Designing a minibinder against the ribonuclease P protein

The site on the gammaproteobacterial ribonuclease P protein component posed a mixed chemical problem. Nonpolar side chains on a helix and neighboring strands lay beside loops rich in charged and polar groups. A binder had to cover the greasy surface while leaving those polar groups with either water or a suitable partner.

Target sequence: MNYRFTRAQRLLTPADYSRTFDHPFRSSDRYFTVLAKAQAEKGQGRLGLAIAKKQLKKAHDRNLVKRIVRESFRLQQEKLTGFDIVVLVKGNVSLDNRQLLHQSLKQHWERIEKL

Starting sequence of the 79-residue helical binder: QEEEEEEEEEENEELNKKVTMKLLKMLEYLPDPSDKKELKKIIKRIRKMLKKGGGLSKRVKRMIEFFIEMAAETLEELQ

All structures and binding effects described here were computed, and none were measured. Each variant was compared with the parent sequence, the best design up to that point, and all replacements were in the binder.

P31L/D32G made predicted affinity much higher. At the end of the binder's first helix, P31 had only grazed target K54 and Q55, whereas L31 nestled against target A50, I51, A52 and L88. In the following loop, G32 made a backbone hydrogen bond to target Q55. Target K54 traded its salt bridge with binder D35 for one with E38 and gained a hydrogen bond from S34, while binder L27 lost touch with target L88. Burying leucine and loosening the turn plausibly both contributed. This variant became the parent sequence.

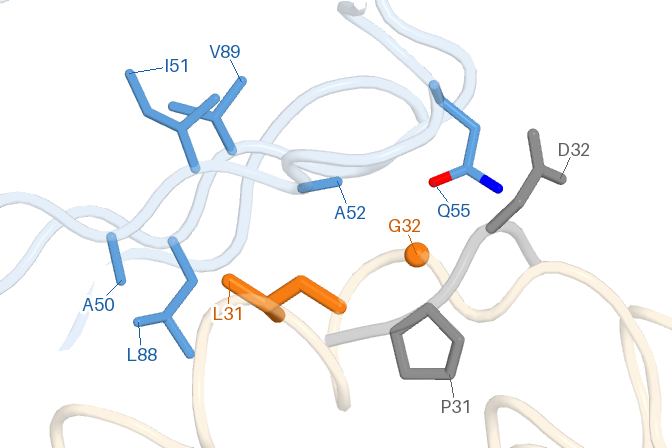
P31L/D32G near target A50, I51, A52, Q55 and L88, with the old binder laid onto the new pose, old side chains gray, new ones orange and target residues blue. Dashes in these pictures mark polar contacts in a single prediction; some don't hold up in repeat predictions, and the text doesn't count them.

With L31I/R62P/E73Q, computed binding went down sharply. I31 kept leucine's partners, but in the third helix P62 lost the salt bridge to target D22 and contact with H23, and Q73 lost the salt bridge to target R26. Binder R59 also lost its bridge to target D22. Proline may have distorted the helix, though its effect was not isolated.

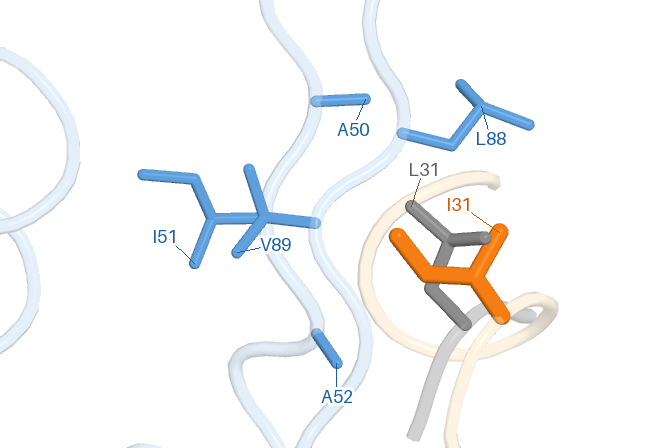
L31I beside target A50, I51, A52 and L88.

E28L/P33L/R59S was far less likely to bind, by the model. In the parent sequence, E28 and R59 had formed salt bridges with target K53 and D22, and the P33 backbone had hydrogen-bonded to target Q55. The variant could not be placed reliably, so the loss of charge pairing was only a possible cause.

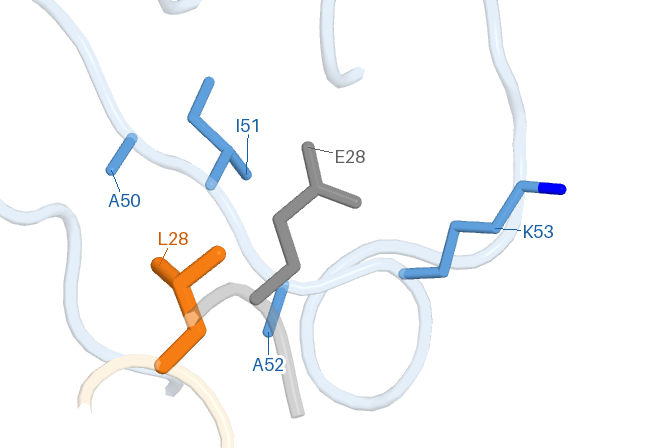
E28L near target A50, I51, A52 and K53.

V19T/I42L was predicted to be strongly deleterious. Neither original residue, in the first and second helices respectively, had made steady contact with the target, and no dependable complex emerged. The contacts did not explain this result.

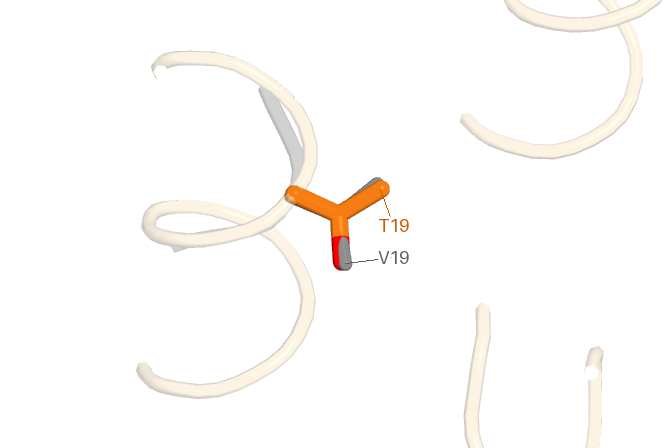
V19T laid onto the earlier design's pose, with no target residue close enough to draw.

R59E/M70Y was expected to help, and became the parent sequence. In the third helix, E59 still lay against target S18 and R19, but a salt bridge to target D22 gave way to neighboring like charges. M70 had rested on target L88, while Y70 only brushed target R26, T33, L88 and K90. Neither change obviously explained the gain, although a new backbone hydrogen bond between binder L31 and target G91 suggested better seating elsewhere.

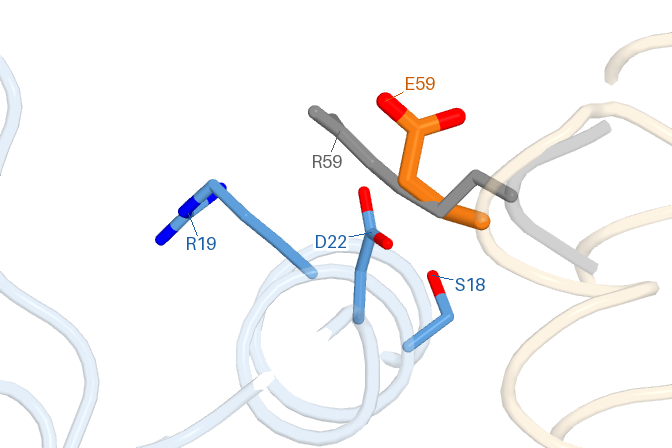
R59E beside target S18, R19 and D22.

Predicted affinity was lower for K17L/K25R/E28S, all in the first helix. L17 touched target P14 as lysine had, and R25 made no steady contact where K25 had sat near the like-charged target K53. S28 touched that lysine but lacked E28's hydrogen bond to its backbone. Serine favors helices less than glutamate does and may have shifted the backbone here.

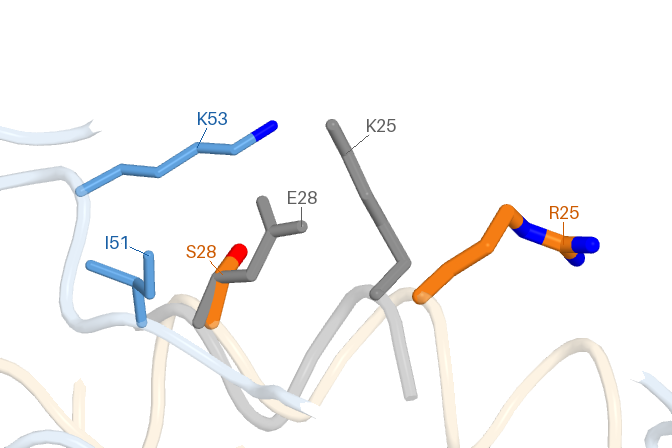
E28S and K25R near target I51 and K53.

S34D/E59Q was predicted to be neutral. In the binder's loop, D34 turned a hydrogen bond with target K54 into a salt bridge, while Q59 stayed against target S18 and R19 and removed the like charge near D22. Both looked favorable, but water may have screened these charges. The parent sequence was kept.

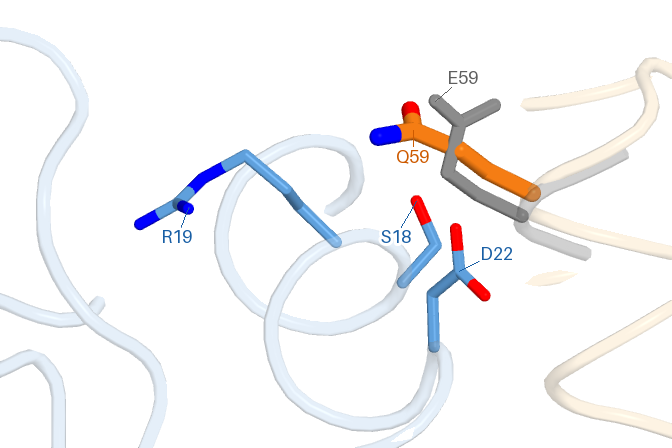
E59Q beside target S18, R19 and D22.

V60L/F66V/Y70W sent computed binding far down, leaving no trustworthy arrangement of the two proteins. Of these third-helix residues, V60 and Y70 had only skimmed the target, but F66 had covered target F21 and L35. Valine was probably too short to do the same, although the other replacements could also have contributed.

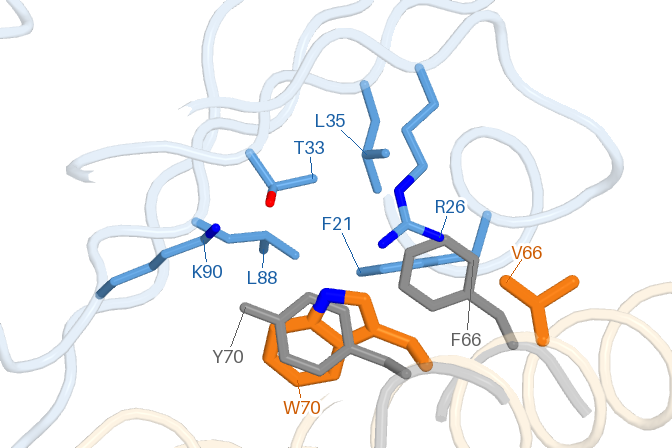
F66V and Y70W laid onto the earlier design's pose, near target F21, R26, T33, L35 and L88.

L24M/G32T was expected to hurt. M24 kept leucine's contact with target Y17 and also reached F21. T32 pressed against target A52, K54 and G91, but glycine's backbone hydrogen bond to target Q55 disappeared, as did the one between binder L31 and target G91. The added side-chain contact apparently did not repay the disturbance of the turn.

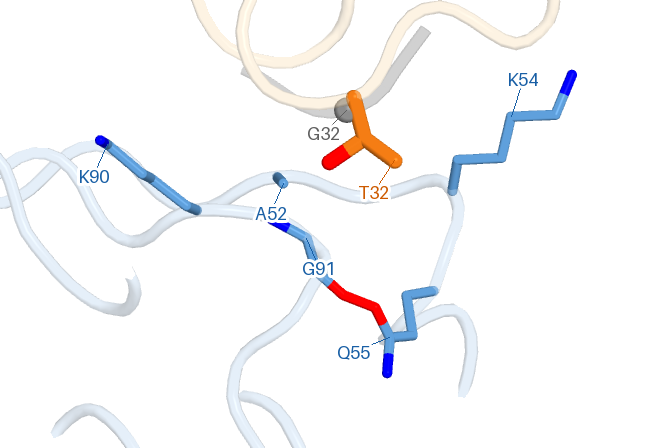
G32T among target A52, K54, Q55 and G91.

For E28Q/E38D, predicted affinity was lower. Q28 retained the backbone hydrogen bond with target K53, and D38 in the second helix retained the salt bridge with target K54, so the contacts offered no clear explanation. Less negative charge near these lysines, or aspartate's shorter reach, might have mattered.

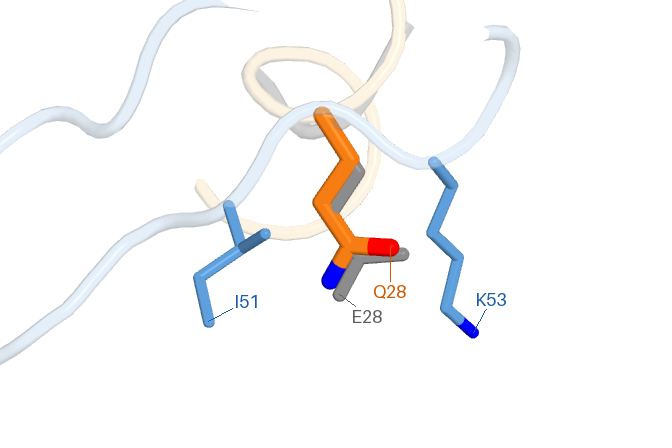
E28Q near target I51 and K53.

The model made E28T/G32A/E73I much less likely to bind and found no convincing placement for it. The original residues had supplied backbone hydrogen bonds to target K53 and Q55 and a salt bridge to target R26. Isoleucine could not form that bridge, and alanine may have restricted the turn.

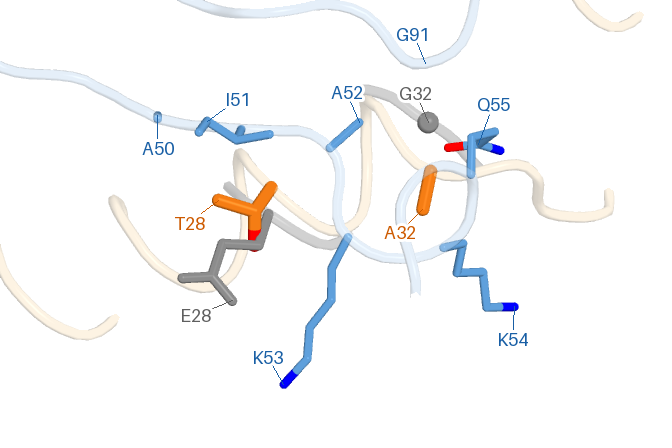
E28T and G32A laid onto the earlier design's pose, near target A52, K53, K54, Q55 and G91.

N16M/T20V was expected to hurt greatly. In the first helix, N16 had lacked a steady target partner, and T20 had leaned on target P14. Both replacements removed polar groups, but without a reliable complex the cause remained unclear.

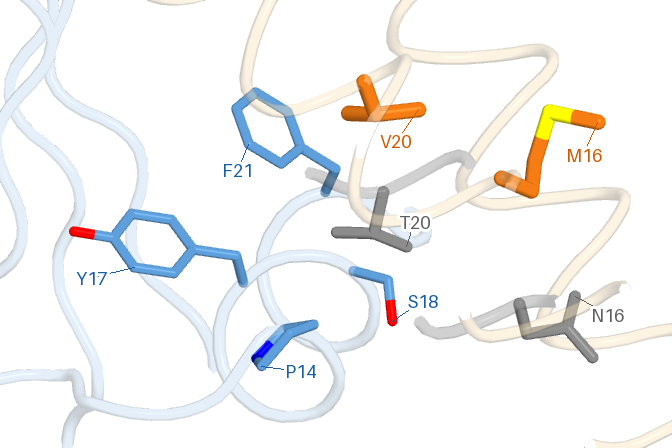
T20V and N16M laid onto the earlier design's pose, near target P14, Y17, S18 and F21.

Computed binding fell steeply with L24F/G32T, and the binder's position became uncertain. L24 had sat against target Y17, and G32 had hydrogen-bonded to target Q55. Since G32T had cost less when paired with methionine at position 24, the rigid phenylalanine ring probably fitted less well there.

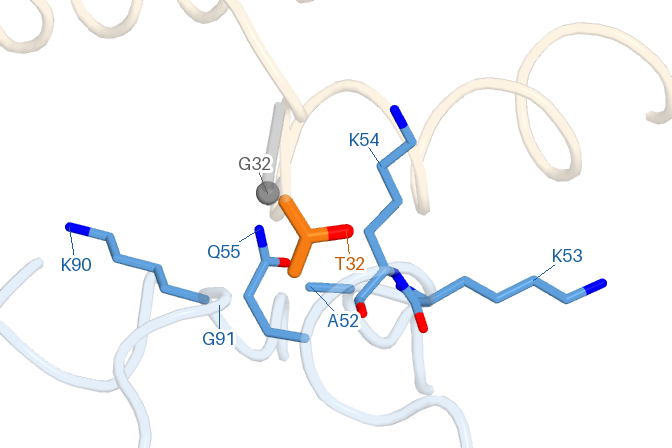
G32T laid onto the earlier design's pose, near target A52, K54, Q55 and G91.

L31F/E73W was predicted to be highly deleterious, with no credible bound structure. Phenylalanine may have been too bulky for leucine's place against target A50, I51, A52 and L88, and tryptophan could not replace E73's salt bridge to target R26.

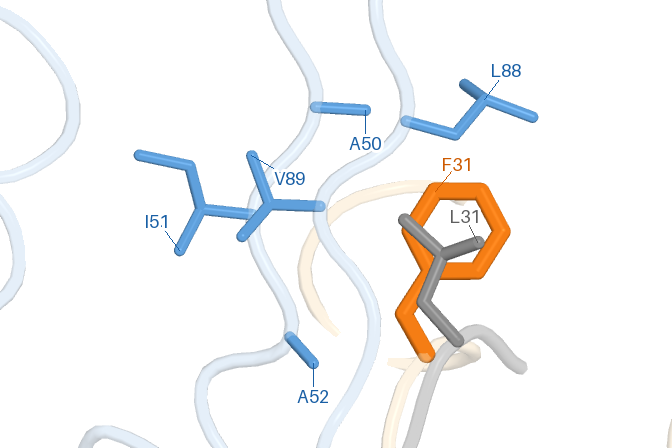
L31F near target A50, I51, A52 and L88.

K17D/Y70W gave much lower predicted affinity. D17 still touched target P14, and W70 lay more firmly on target T33 and L88 than tyrosine had, so the contacts did not account for the drop. Both variants containing Y70W had fared badly, but neither had tested it alone.

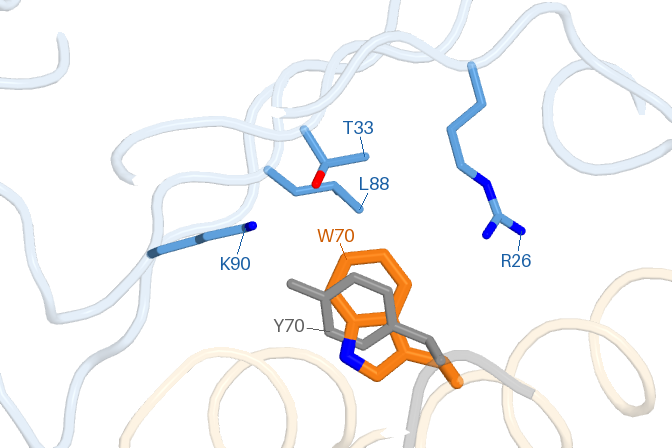
Y70W beside target R26, T33, L88 and K90.

L31F/E73Q was far less likely to bind, according to the model. F31 made no steady target contact, giving up leucine's nonpolar partners and its backbone hydrogen bond to target G91. Q73 held target R26 by a hydrogen bond instead of a salt bridge, and binder F66 also reached that arginine. The vacated patch suggested that the ring did not fit, though the lost charge could have shared the blame.

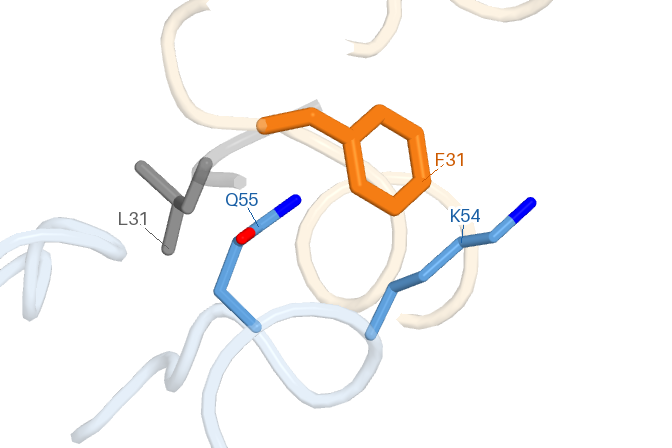
L31F near target K54 and Q55, with the old binder laid onto the new pose.

With E59R/R62N/F66W, computed binding went up. Restoring R59 removed the like charge beside target D22 and kept contact with target S18 and R19. N62 touched target D22 and H23 as arginine had, but hydrogen-bonded to the former instead of the latter. W66 kept phenylalanine's contacts with target F21 and L35 and extended to P24 and L88, its larger ring plausibly covering more nonpolar surface. This variant became the parent sequence.

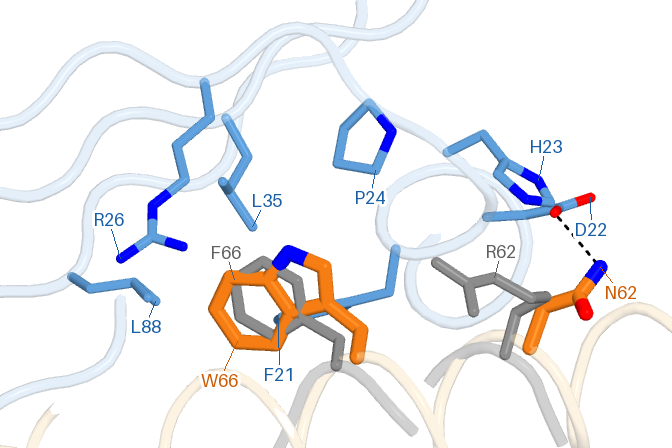
F66W and R62N near target F21, D22, H23, P24, L35 and L88.

N62R/W66F was predicted to be deleterious. R62 formed a salt bridge with target D22 in place of asparagine's hydrogen bond, while F66 no longer reached target P24 or L88. Binder Y70 settled onto target T33 and L88, apparently without making up the difference.

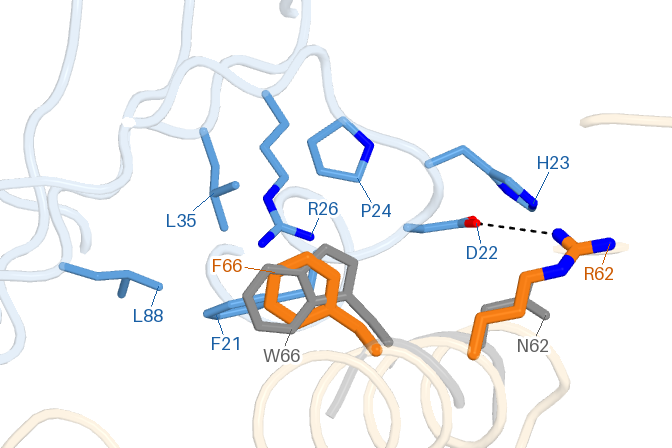
W66F and N62R near target F21, D22, H23, P24, L35 and L88.

E2D/N62R left predicted affinity about the same and was not carried forward. Position 2, near the binder's amino terminus, had no steady target contact with either residue. R62 again exchanged the hydrogen bond to target D22 for a salt bridge. Arginine thus seemed about as suitable as asparagine, which pointed to W66F as the main cause of the preceding loss.

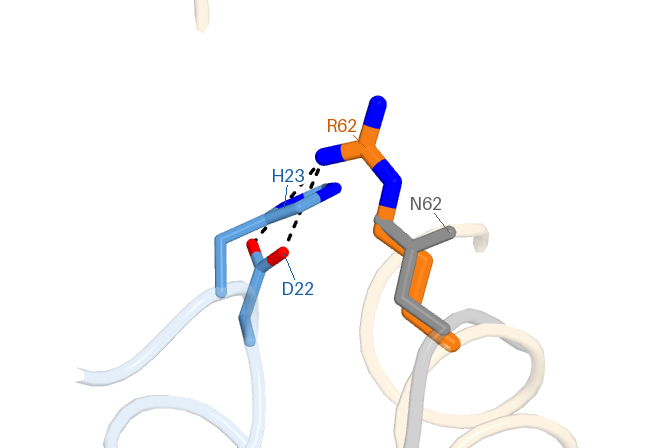
N62R beside target D22 and H23.

The best design overall carried P31L/D32G/R62N/F66W/M70Y, with position 59 back at its original arginine. Its predicted affinity was far higher than that of the start, and its interface was modelled with confidence.

Final sequence: QEEEEEEEEEENEELNKKVTMKLLKMLEYLLGPSDKKELKKIIKRIRKMLKKGGGLSKRVKNMIEWFIEYAAETLEELQ

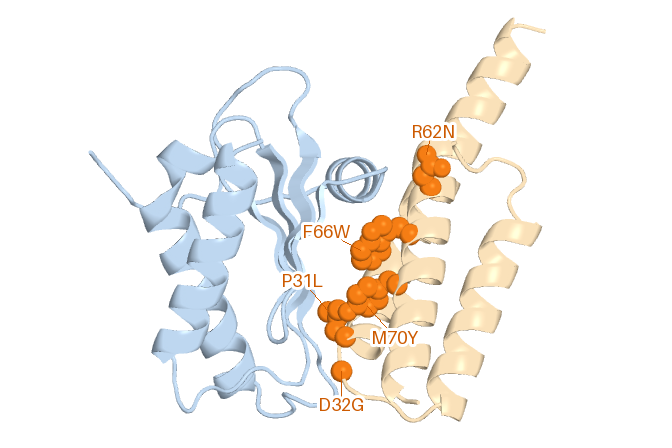
The whole final complex, with the target pale blue, the binder pale orange and side chains that differ from the start as orange spheres.

The predictions favored a binder with fitted nonpolar side chains in two places: leucine at position 31, against target A50, I51, A52 and L88, and tryptophan at 66, across target F21, P24, L35 and L88. Glycine at 32 was favored for the adjoining turn, although its benefit was never separated from that of L31. Around these, binder K17, T20 and M21 covered target P14, L24 met target Y17, L27 met target A50, and M63 and F67 met target F21.

At the polar edges, the predictions favored keeping glutamate at binder positions 28, 38 and 73, facing target K53, K54 and R26. Position 62 accepted asparagine or arginine as a partner for target D22, and position 59 appeared to tolerate long polar side chains of differing charge. They argued against aromatic rings at 24 or 31, anything larger than glycine at 32, proline at 62, a smaller side chain at 66 and tryptophan in place of tyrosine at 70, though each warning came from variants with several replacements. Extra contact alone did not reliably raise computed binding, and the favored designs combined close nonpolar fit with backbone hydrogen bonds to the target's loops.